# Reshaping a helical minibinder against a DUF2577 protein

The starting design is a 71-residue minibinder that rests its first and third helices against a DUF2577 domain-containing protein. All structures and binding outcomes here are predicted, and none is measured.

Target sequence: MAKNITEIIREICERSMPNIVTGVVSEVAPLRIMLVDDMNIQLSAQSLIVPSDRLPFKIGEQLYLLAVNRNKIYYILDRV

Starting binder: SPNKTLIKIAKALIKLLKDVLPKKSVSKEERKEAKNLIKELEEAIKNYDFKKVDALAKLIIFLIGYIIDSQ

Here is the predicted structure of the unmutated complex.
């Protein structure tokens, strides 16, 4: 292992920093959102904070999301 | 346009920070700083100061992340 522990921790933290990402609505009842940049990741209710004033969503809509808590929680910000 | 998108995101971030601040445990100093950042971003948007909008939006992104991670 060529990297020291400090370098490994820093890289993990940088990957987990808060970030704006784009998702696409893949399902509406229940709501599921697929990440544009990693289509293997599909978000469901336990990972989403959904503002009531943006409902309802339609399949195929693109959304700006704020990823926080080391990419465990995604806040829906607005439609693209 | 990139500037139209930046403004849309900045306004959404302001709304989110305003929603998060009263619901999370933050210090009195942190709450005051967050409110000052919101005011500065709103003024930068009004003045079409897009460089300042970009910089302040990035700070608010990290502040929201910090607040959420701190529980």
């Amino acid at each position: 292992m060529a990297k020291n522990i400090t370098e490994i921790i820093r890289e993990i933290c940088e990957r987990s920093m808060p970030n704006i990402v784009t998702g696409v609505v893949s399902e509406v009842a229940p709501l599921r959102i697929m990440l544009v940049d990693d289509m293997n990741i599909q978000l469901s209710a336990q990972s989403l904070i959904v503002p009531s004033d943006r409902l309802p969503f339609k399949i195929g809509e693109q959304l700006y999301l704020l990823a926080v808590n080391r990419n465990k929680i995604y806040y829906i910000l607005d439609r693209v | 346009s990139p500037n139209k998108t930046l403004i849309k995101i900045a306004k959404a971030l302001i709304k989110l920070l305003k929603d998060v601040l009263p619901k999370k445990s933050v210090s009195k100093e942190e709450r005051k700083e967050a409110k000052n950042l919101i005011k500065e971003l709103e003024e930068a948007i009004k003045n079409y100061d897009f460089k300042k909008v970009d910089a302040l939006a990035k700070l608010i992104i990290f502040l929201i992340g910090y607040i959420i991670d701190s529980q």

On binder helix 1, Thr5 and Ile9 lie against target Tyr64, Ala12 and Leu13 against Leu77, and Leu16 against Tyr75, while Lys8 and Lys15 supply polar contacts. On helix 3, binder Ile61, Phe62, Ile64 and Ile68 cover a largely nonpolar patch formed by target Met17, Pro18, Ile20, Leu66, Val68 and Tyr75.

Each round makes replacements in the best design so far, called the reference, and is judged against it.

## Round 1: Phe62Ile and Ile68Leu

Binder Phe62 rests on target Met17 and Pro18, and binder Ile68 on target Val68 and Tyr75. With isoleucine and leucine in their places, the design ranks lower. No reliable pose emerges. Both replacements remain hydrophobic, so shape may matter here, such as the broad ring that phenylalanine can lay against proline.

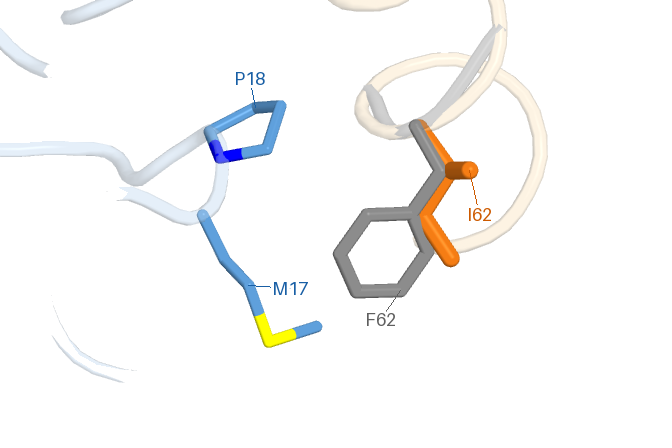
Phe62Ile overlaid on the reference pose near target Met17 and Pro18, with the old side chain gray, the new one orange and target residues blue. Each close-up shows one of several predicted models, with close polar atoms joined by dashes; only those that persist from model to model count as bonds in the text.

## Round 2: Leu16Asn and Phe62Ile

Phe62Ile returns, now paired with asparagine for binder Leu16, which touches target Tyr75. The modelled interface deteriorates, and the binder's placement is uncertain. Each helix gives up nonpolar surface, and either loss could be responsible.

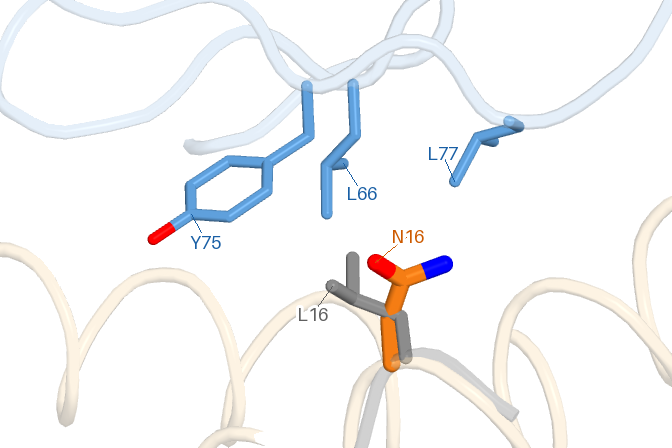
Leu16Asn overlaid on the reference pose near target Leu66, Tyr75 and Leu77.

## Round 3: Ala12Glu and Ile64Val

Binder Ala12 sits against target Leu77, and Ile64 against target Leu66. The pair of replacements is computed to be strongly unfavorable, with no dependable pose. Glutamate would press a charge against a leucine, while the shorter valine may leave a gap.

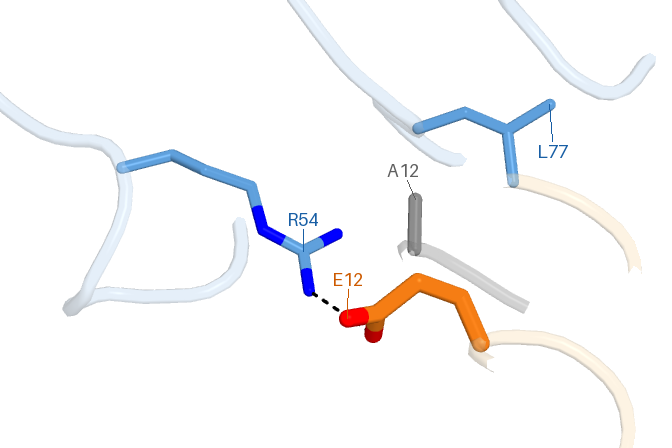
Ala12Glu with target Arg54 and Leu77.

## Round 4: Ala12Val and Ile61Met

Valine enlarges binder Ala12 beside target Leu77, and methionine replaces Ile61, which spans target Pro18, Ile20 and Leu66. This variant ranks lower and cannot be placed with confidence. Valine favors helices less than alanine does and may crowd the contact, though the flexible methionine could also contribute.

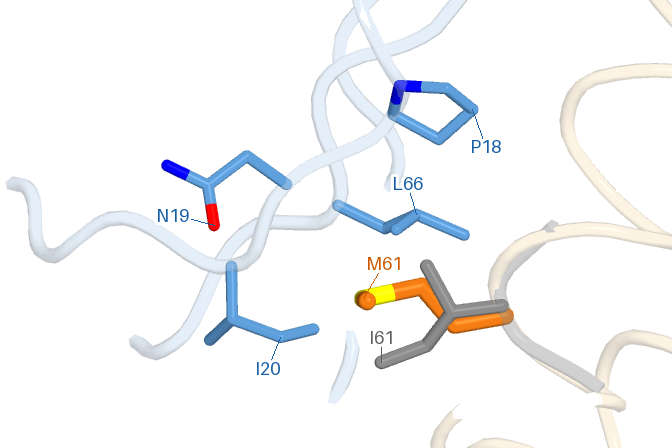
Ile61Met overlaid on the reference pose near target Pro18, Ile20 and Leu66.

## Round 5: Lys8Phe and Ala12Ile

Binder Lys8 lies along target Asp78 and hydrogen-bonds to the backbone of Arg79, while Ala12 meets target Leu77. With phenylalanine and isoleucine there, the design is predicted to bind much more weakly, and its pose is unresolved. Phenylalanine cannot make lysine's hydrogen bond, and isoleucine may be too bulky for position 12.

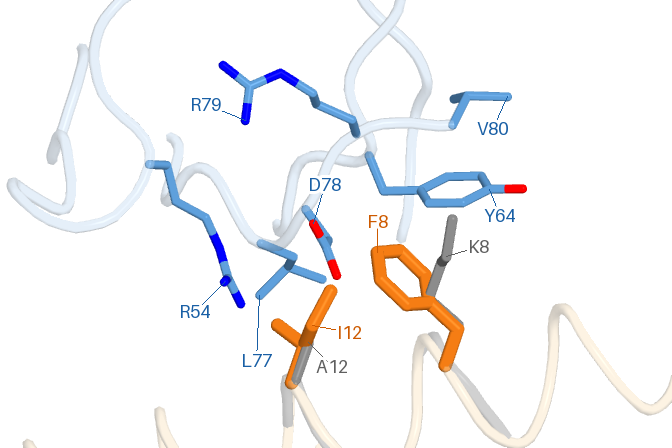
Lys8Phe and Ala12Ile overlaid on the reference pose near target Leu77, Asp78 and Arg79.

## Round 6: Lys15Arg and Ile68Val

Binder Lys15 forms a salt bridge with target Asp53 but lies near the positive Arg54. Binder Ile68 touches target Val68 and Tyr75. With arginine and valine, the design ranks higher and becomes the reference.

The new arginine pairs with target Asp78 instead, still close to Arg54, and the valine keeps isoleucine's partners. The gain could come from the relocated salt bridge or from an easier fit of the smaller side chain.

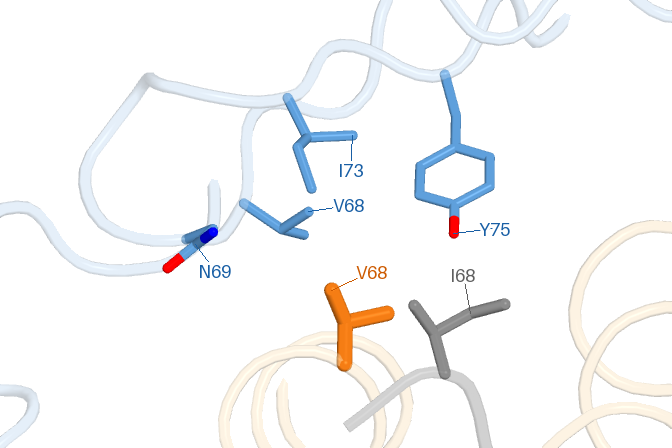
Ile68Val with target Val68, Asn69, Ile73 and Tyr75.

## Round 7: Ile61Pro and Val68Leu

Proline replaces binder Ile61 over target Pro18, Ile20 and Leu66, and leucine replaces binder Val68 beside target Val68 and Tyr75. The result is computed to be unfavorable, without a trustworthy pose. Proline lacks the backbone hydrogen a helix needs and may distort helix 3. Leucine at 68 has now appeared in two lower-ranked designs, though never alone.

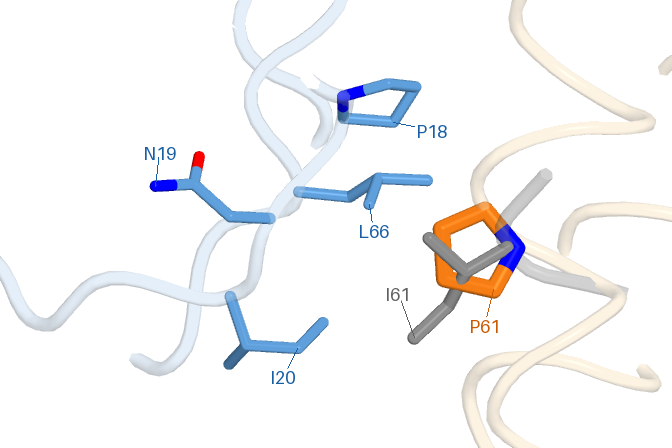
Ile61Pro overlaid on the reference pose near target Pro18, Ile20 and Leu66.

## Round 8: Asn3Glu and Val68Ile

Binder Asn3, which has no lasting contact with the target, becomes glutamate, and position 68 returns to isoleucine against target Val68 and Tyr75. The design ranks lower.

Glu3 also stays clear of the target and the isoleucine keeps the same partners, but binder Arg15 loses its salt bridge to target Asp78. This suggests that valine suits position 68 better, although an indirect effect of Glu3 remains possible.

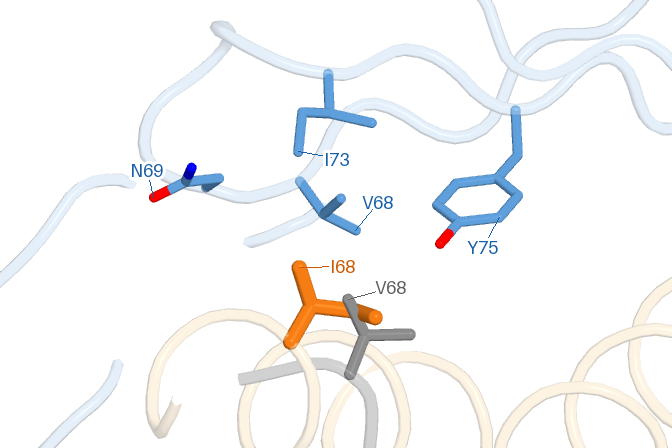
Val68Ile with target Val68, Asn69, Ile73 and Tyr75.

## Round 9: Leu16Asn and Ile61Gln

Binder Leu16 now touches both Tyr75 and Leu77 of the target, and Ile61 covers target Pro18, Ile20 and Leu66. When both become amides, the modelled interface deteriorates sharply and no clear pose is found. Burying polar groups against nonpolar surface carries a cost, which could arise at either site.

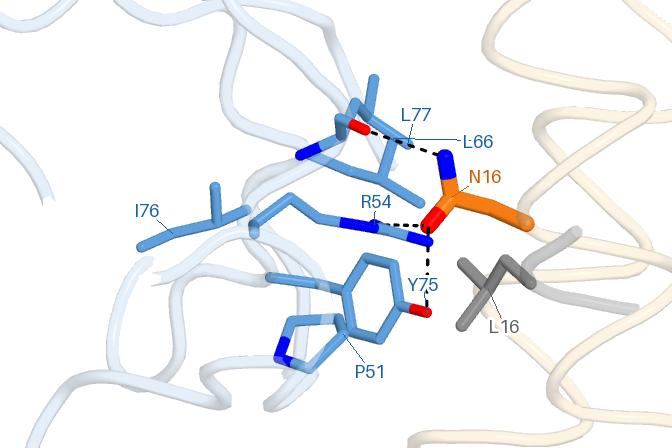
Leu16Asn with target Arg54, Leu66, Tyr75 and Leu77.

## Round 10: Ser25Lys

Ser25 lies in a binder loop and makes no consistent target contact. Lysine there is computed to be favorable, and the variant becomes the reference.

Lys25 does not engage the target either. Elsewhere, binder Asp69 shifts its hydrogen bond from the backbone of target Asn69 to that residue's side chain. The contacts do not readily explain the gain.

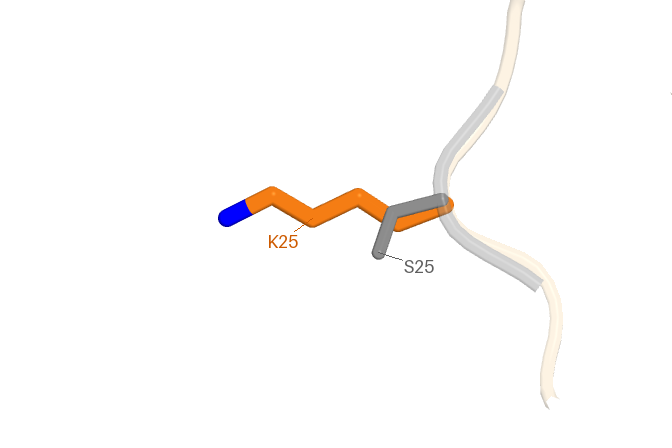
Ser25Lys, with no target residue near enough to be drawn.

## Round 11: Leu16Asn and Ile61Gln with Lys25

The replacements from round 9 recur in the new reference, removing binder Leu16 from target Tyr75 and Leu77, and Ile61 from target Pro18, Ile20 and Leu66. The design ranks far lower.

This time a pose is obtained, but it shifts. Asn16 stays against target Tyr75 and Leu77, hydrogen-bonding to Arg54, Tyr75 and the Leu77 backbone. Gln61 bonds to the backbone of target Pro18 and touches Ile20 and Leu66. Binder Lys8 trades the backbone of target Arg79 for that of Val80, and binder Thr5 leaves target Tyr64. The added hydrogen bonds apparently cannot repay the disturbed packing.

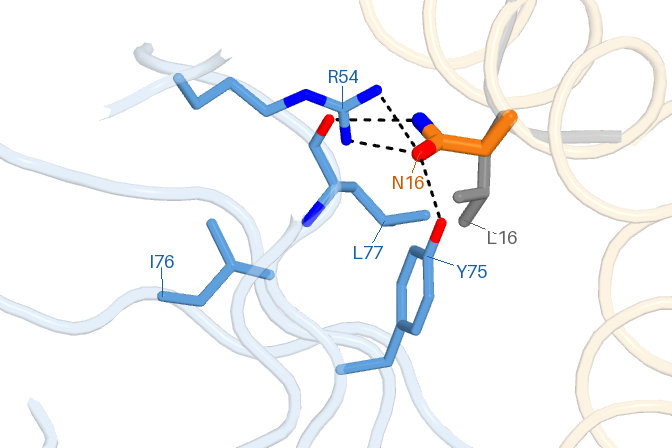
Leu16Asn with target Arg54, Tyr75 and Leu77, the earlier binder overlaid on the variant's pose.

## Round 12: Gly65Ala and Asp69Ala

Binder Gly65 only grazes target Pro18 and Val68, and Asp69 hydrogen-bonds to target Asn69. With alanine at both positions, the binder is predicted to bind more weakly.

Ala65 settles against target Pro18 and Val68, but Ala69 loses touch with the target. The missing hydrogen bond may outweigh the added packing.

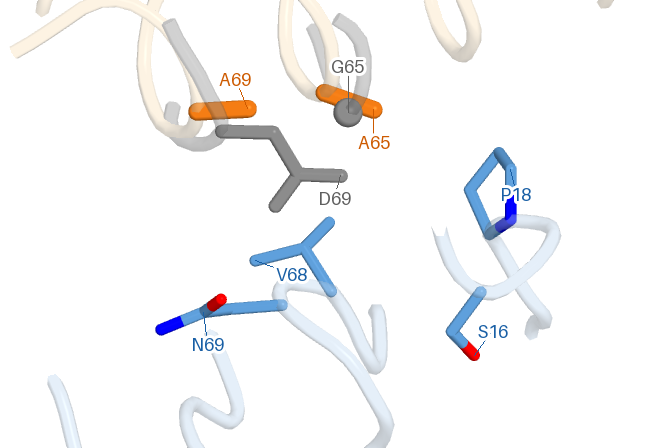
Gly65Ala and Asp69Ala with target Pro18, Val68 and Asn69.

## Round 13: Leu16Glu and Ile64Tyr

Glutamate replaces binder Leu16 against target Tyr75 and Leu77, and tyrosine replaces Ile64 against target Leu66. The modelled interface deteriorates greatly, leaving the pose undetermined. A buried charge and an oversized ring are both plausible causes.

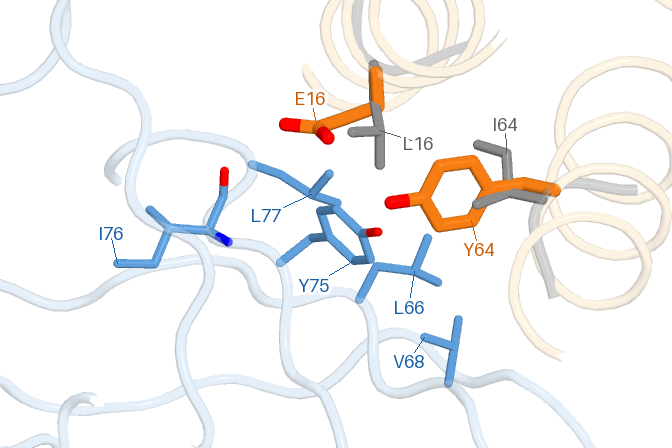
Leu16Glu and Ile64Tyr overlaid on the reference pose near target Leu66, Tyr75 and Leu77.

## Round 14: Ile64Lys

Binder Ile64, the partner of target Leu66, becomes lysine. The design ranks far lower and has no reliable pose. This replacement stands alone, so the loss belongs to position 64. Lysine probably brings its charge into a nonpolar patch where neither water nor an acid can compensate for it.

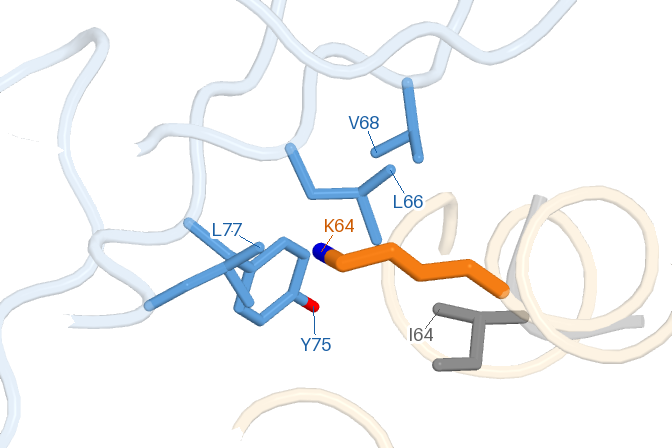
Ile64Lys overlaid on the reference pose near target Leu66, Val68, Tyr75 and Leu77.

## Round 15: Arg15Lys and Lys24Leu

Binder Arg15, paired with target Asp78 and close to Arg54, reverts to lysine. Binder Lys24, a loop residue that brushes target Tyr75, becomes leucine. The modelled interface improves, and both replacements enter the reference.

Lys15 regains its salt bridge to target Asp53, now without a close approach to Arg54. Leu24 still only brushes target Tyr75, but binder Val20 comes to rest against that ring. Reduced repulsion or better packing around the tyrosine could account for the gain.

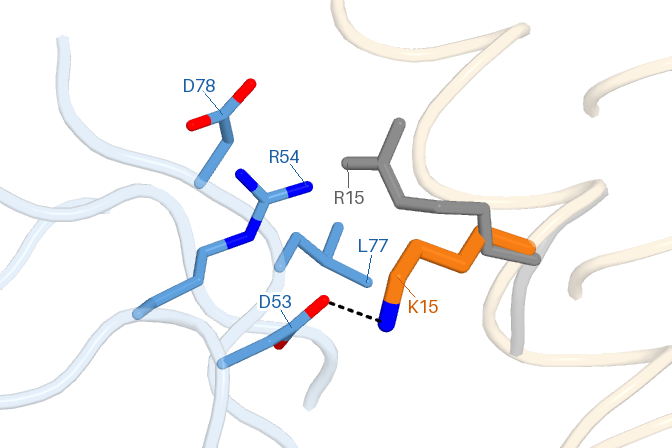
Arg15Lys with target Asp53, Arg54, Leu77 and Asp78.

## Round 16: Ala12Glu and Ile61Val

Binder Ala12, against target Leu77, again becomes glutamate, while Ile61, over target Pro18, Ile20 and Leu66, shortens to valine. The combination is computed to be strongly unfavorable and yields no convincing pose. Glutamate at 12 has now accompanied a large loss with two different partners, making it the likelier cause.

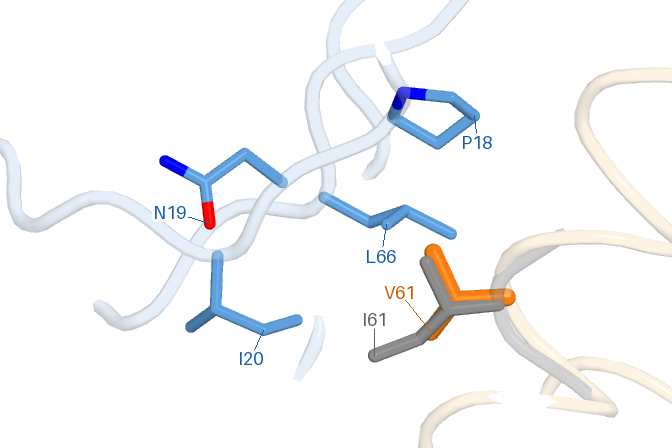
Ile61Val overlaid on the reference pose near target Pro18, Ile20 and Leu66.

## Round 17: Leu16Lys and Asp69Trp

Lysine takes the place of binder Leu16 beside target Tyr75 and Leu77, and tryptophan that of Asp69, the hydrogen-bond partner of target Asn69. Predicted binding is much weaker, and the placement is unclear. Position 16 seems to disfavor polar side chains whatever their charge, although losing the aspartate may also matter.

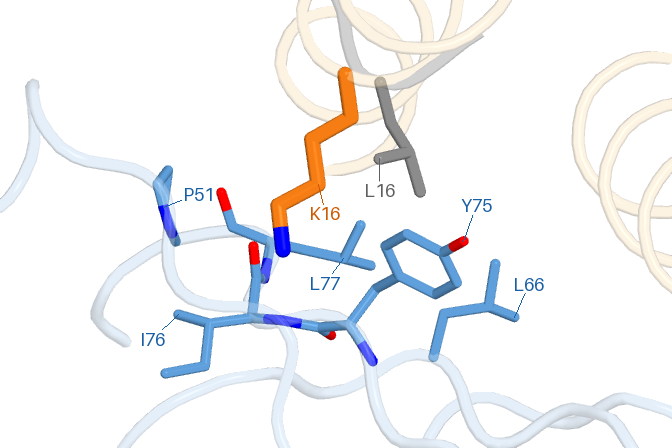
Leu16Lys overlaid on the reference pose near target Leu66, Tyr75 and Leu77.

## Round 18: Lys15Arg and Ile61Gln

Binder Lys15, paired with target Asp53, becomes arginine, and Ile61, over target Pro18, Ile20 and Leu66, becomes glutamine. The ranking is essentially unchanged, so the reference stays.

The arginine bridges to target Asp78 and hydrogen-bonds to the Leu77 backbone. Gln61 keeps target Ile20 and Leu66 but loses Pro18. Glutamine therefore seems tolerable here, which points toward Asn16 as the main problem in rounds 9 and 11.

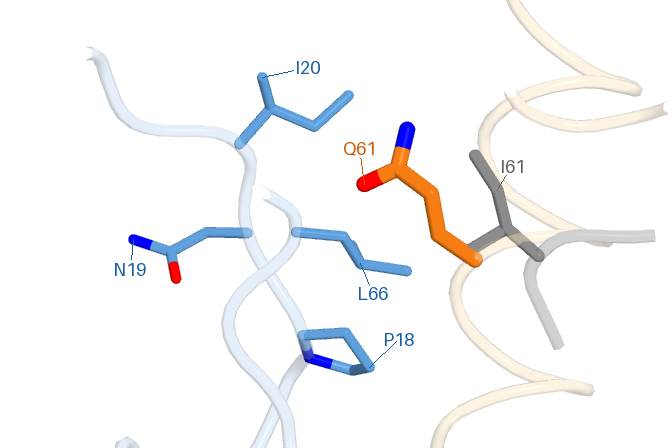
Ile61Gln with target Pro18, Asn19, Ile20 and Leu66.

## Round 19: Ile61Gln and Gly65Ala

Glutamine again replaces binder Ile61 over target Pro18, Ile20 and Leu66, joined by alanine for Gly65, which skims target Pro18 and Val68. The design is predicted to bind more tightly and becomes the reference.

Gln61 keeps isoleucine's partners, and Ala65 lies against target Pro18 and Val68. Binder Phe62 also reaches target Ile9, and binder Tyr66 reaches target Ile8 and Ile12. Alanine may fill a small gap and steady the helix, this time with Asp69 intact, but neither replacement can be credited alone.

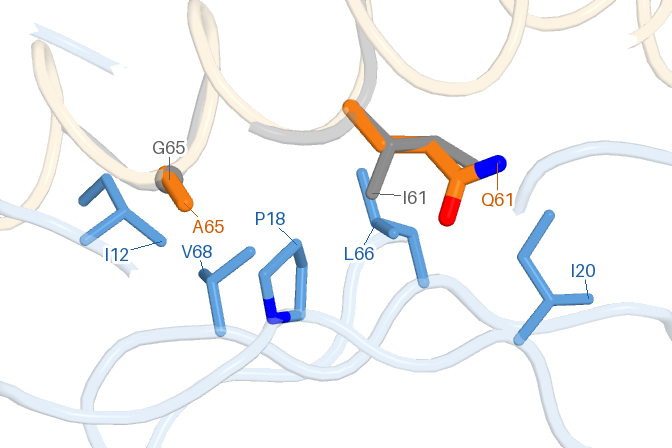
Ile61Gln and Gly65Ala with target Ile12, Pro18, Ile20, Leu66 and Val68, the earlier binder overlaid on the variant's pose.

## The final design

The round 19 design is the best overall, ranking far higher than the start with a confidently predicted interface. It carries Lys24Leu, Ser25Lys, Ile61Gln, Gly65Ala and Ile68Val, with position 15 back at lysine.

Final binder: SPNKTLIKIAKALIKLLKDVLPKLKVSKEERKEAKNLIKELEEAIKNYDFKKVDALAKLIQFLIAYIVDSQ

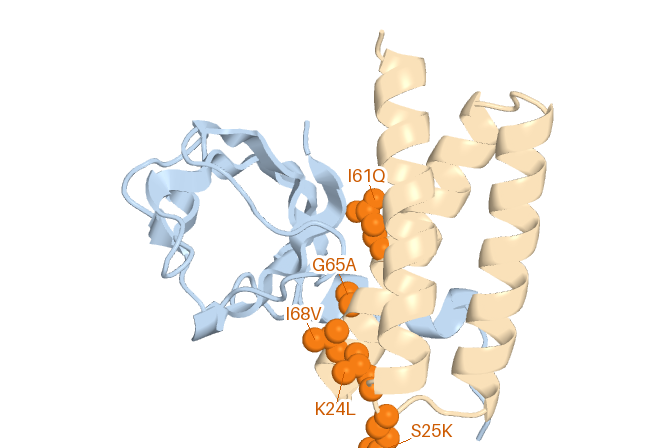
The final complex, with the target pale blue, the binder pale orange and side chains that differ from the start as orange spheres.

## What this target wants

The predictions favor a closely fitted nonpolar center over target Leu66, Val68, Tyr75 and Leu77. On the binder, that means small Ala12, aliphatic Leu16 and Ile64, and compact Val68. Phe62 and Ala65 cover target Pro18, and Phe62 and Tyr66 extend the interface onto the target helix bearing Ile8, Ile9 and Ile12. Position 61 accommodates isoleucine or glutamine.

Around this center, the predictions favor specific polar partners. Binder Lys8 bonds to the backbone of target Arg79, and a positive residue at 15 pairs with target Asp53 or Asp78. Binder Asp69 bonds to target Asn69 and, in the final design, also forms a salt bridge with target Arg15. Lys25 is favored in the binder loop for reasons that remain unclear.

The models argue against charge at binder positions 12, 16 and 64, asparagine at 16, extra bulk at 12 or 68, proline in helix 3, and giving up Phe62 or Asp69. Among these warnings, only lysine at 64 is tested alone, and the rest are inferred from paired replacements.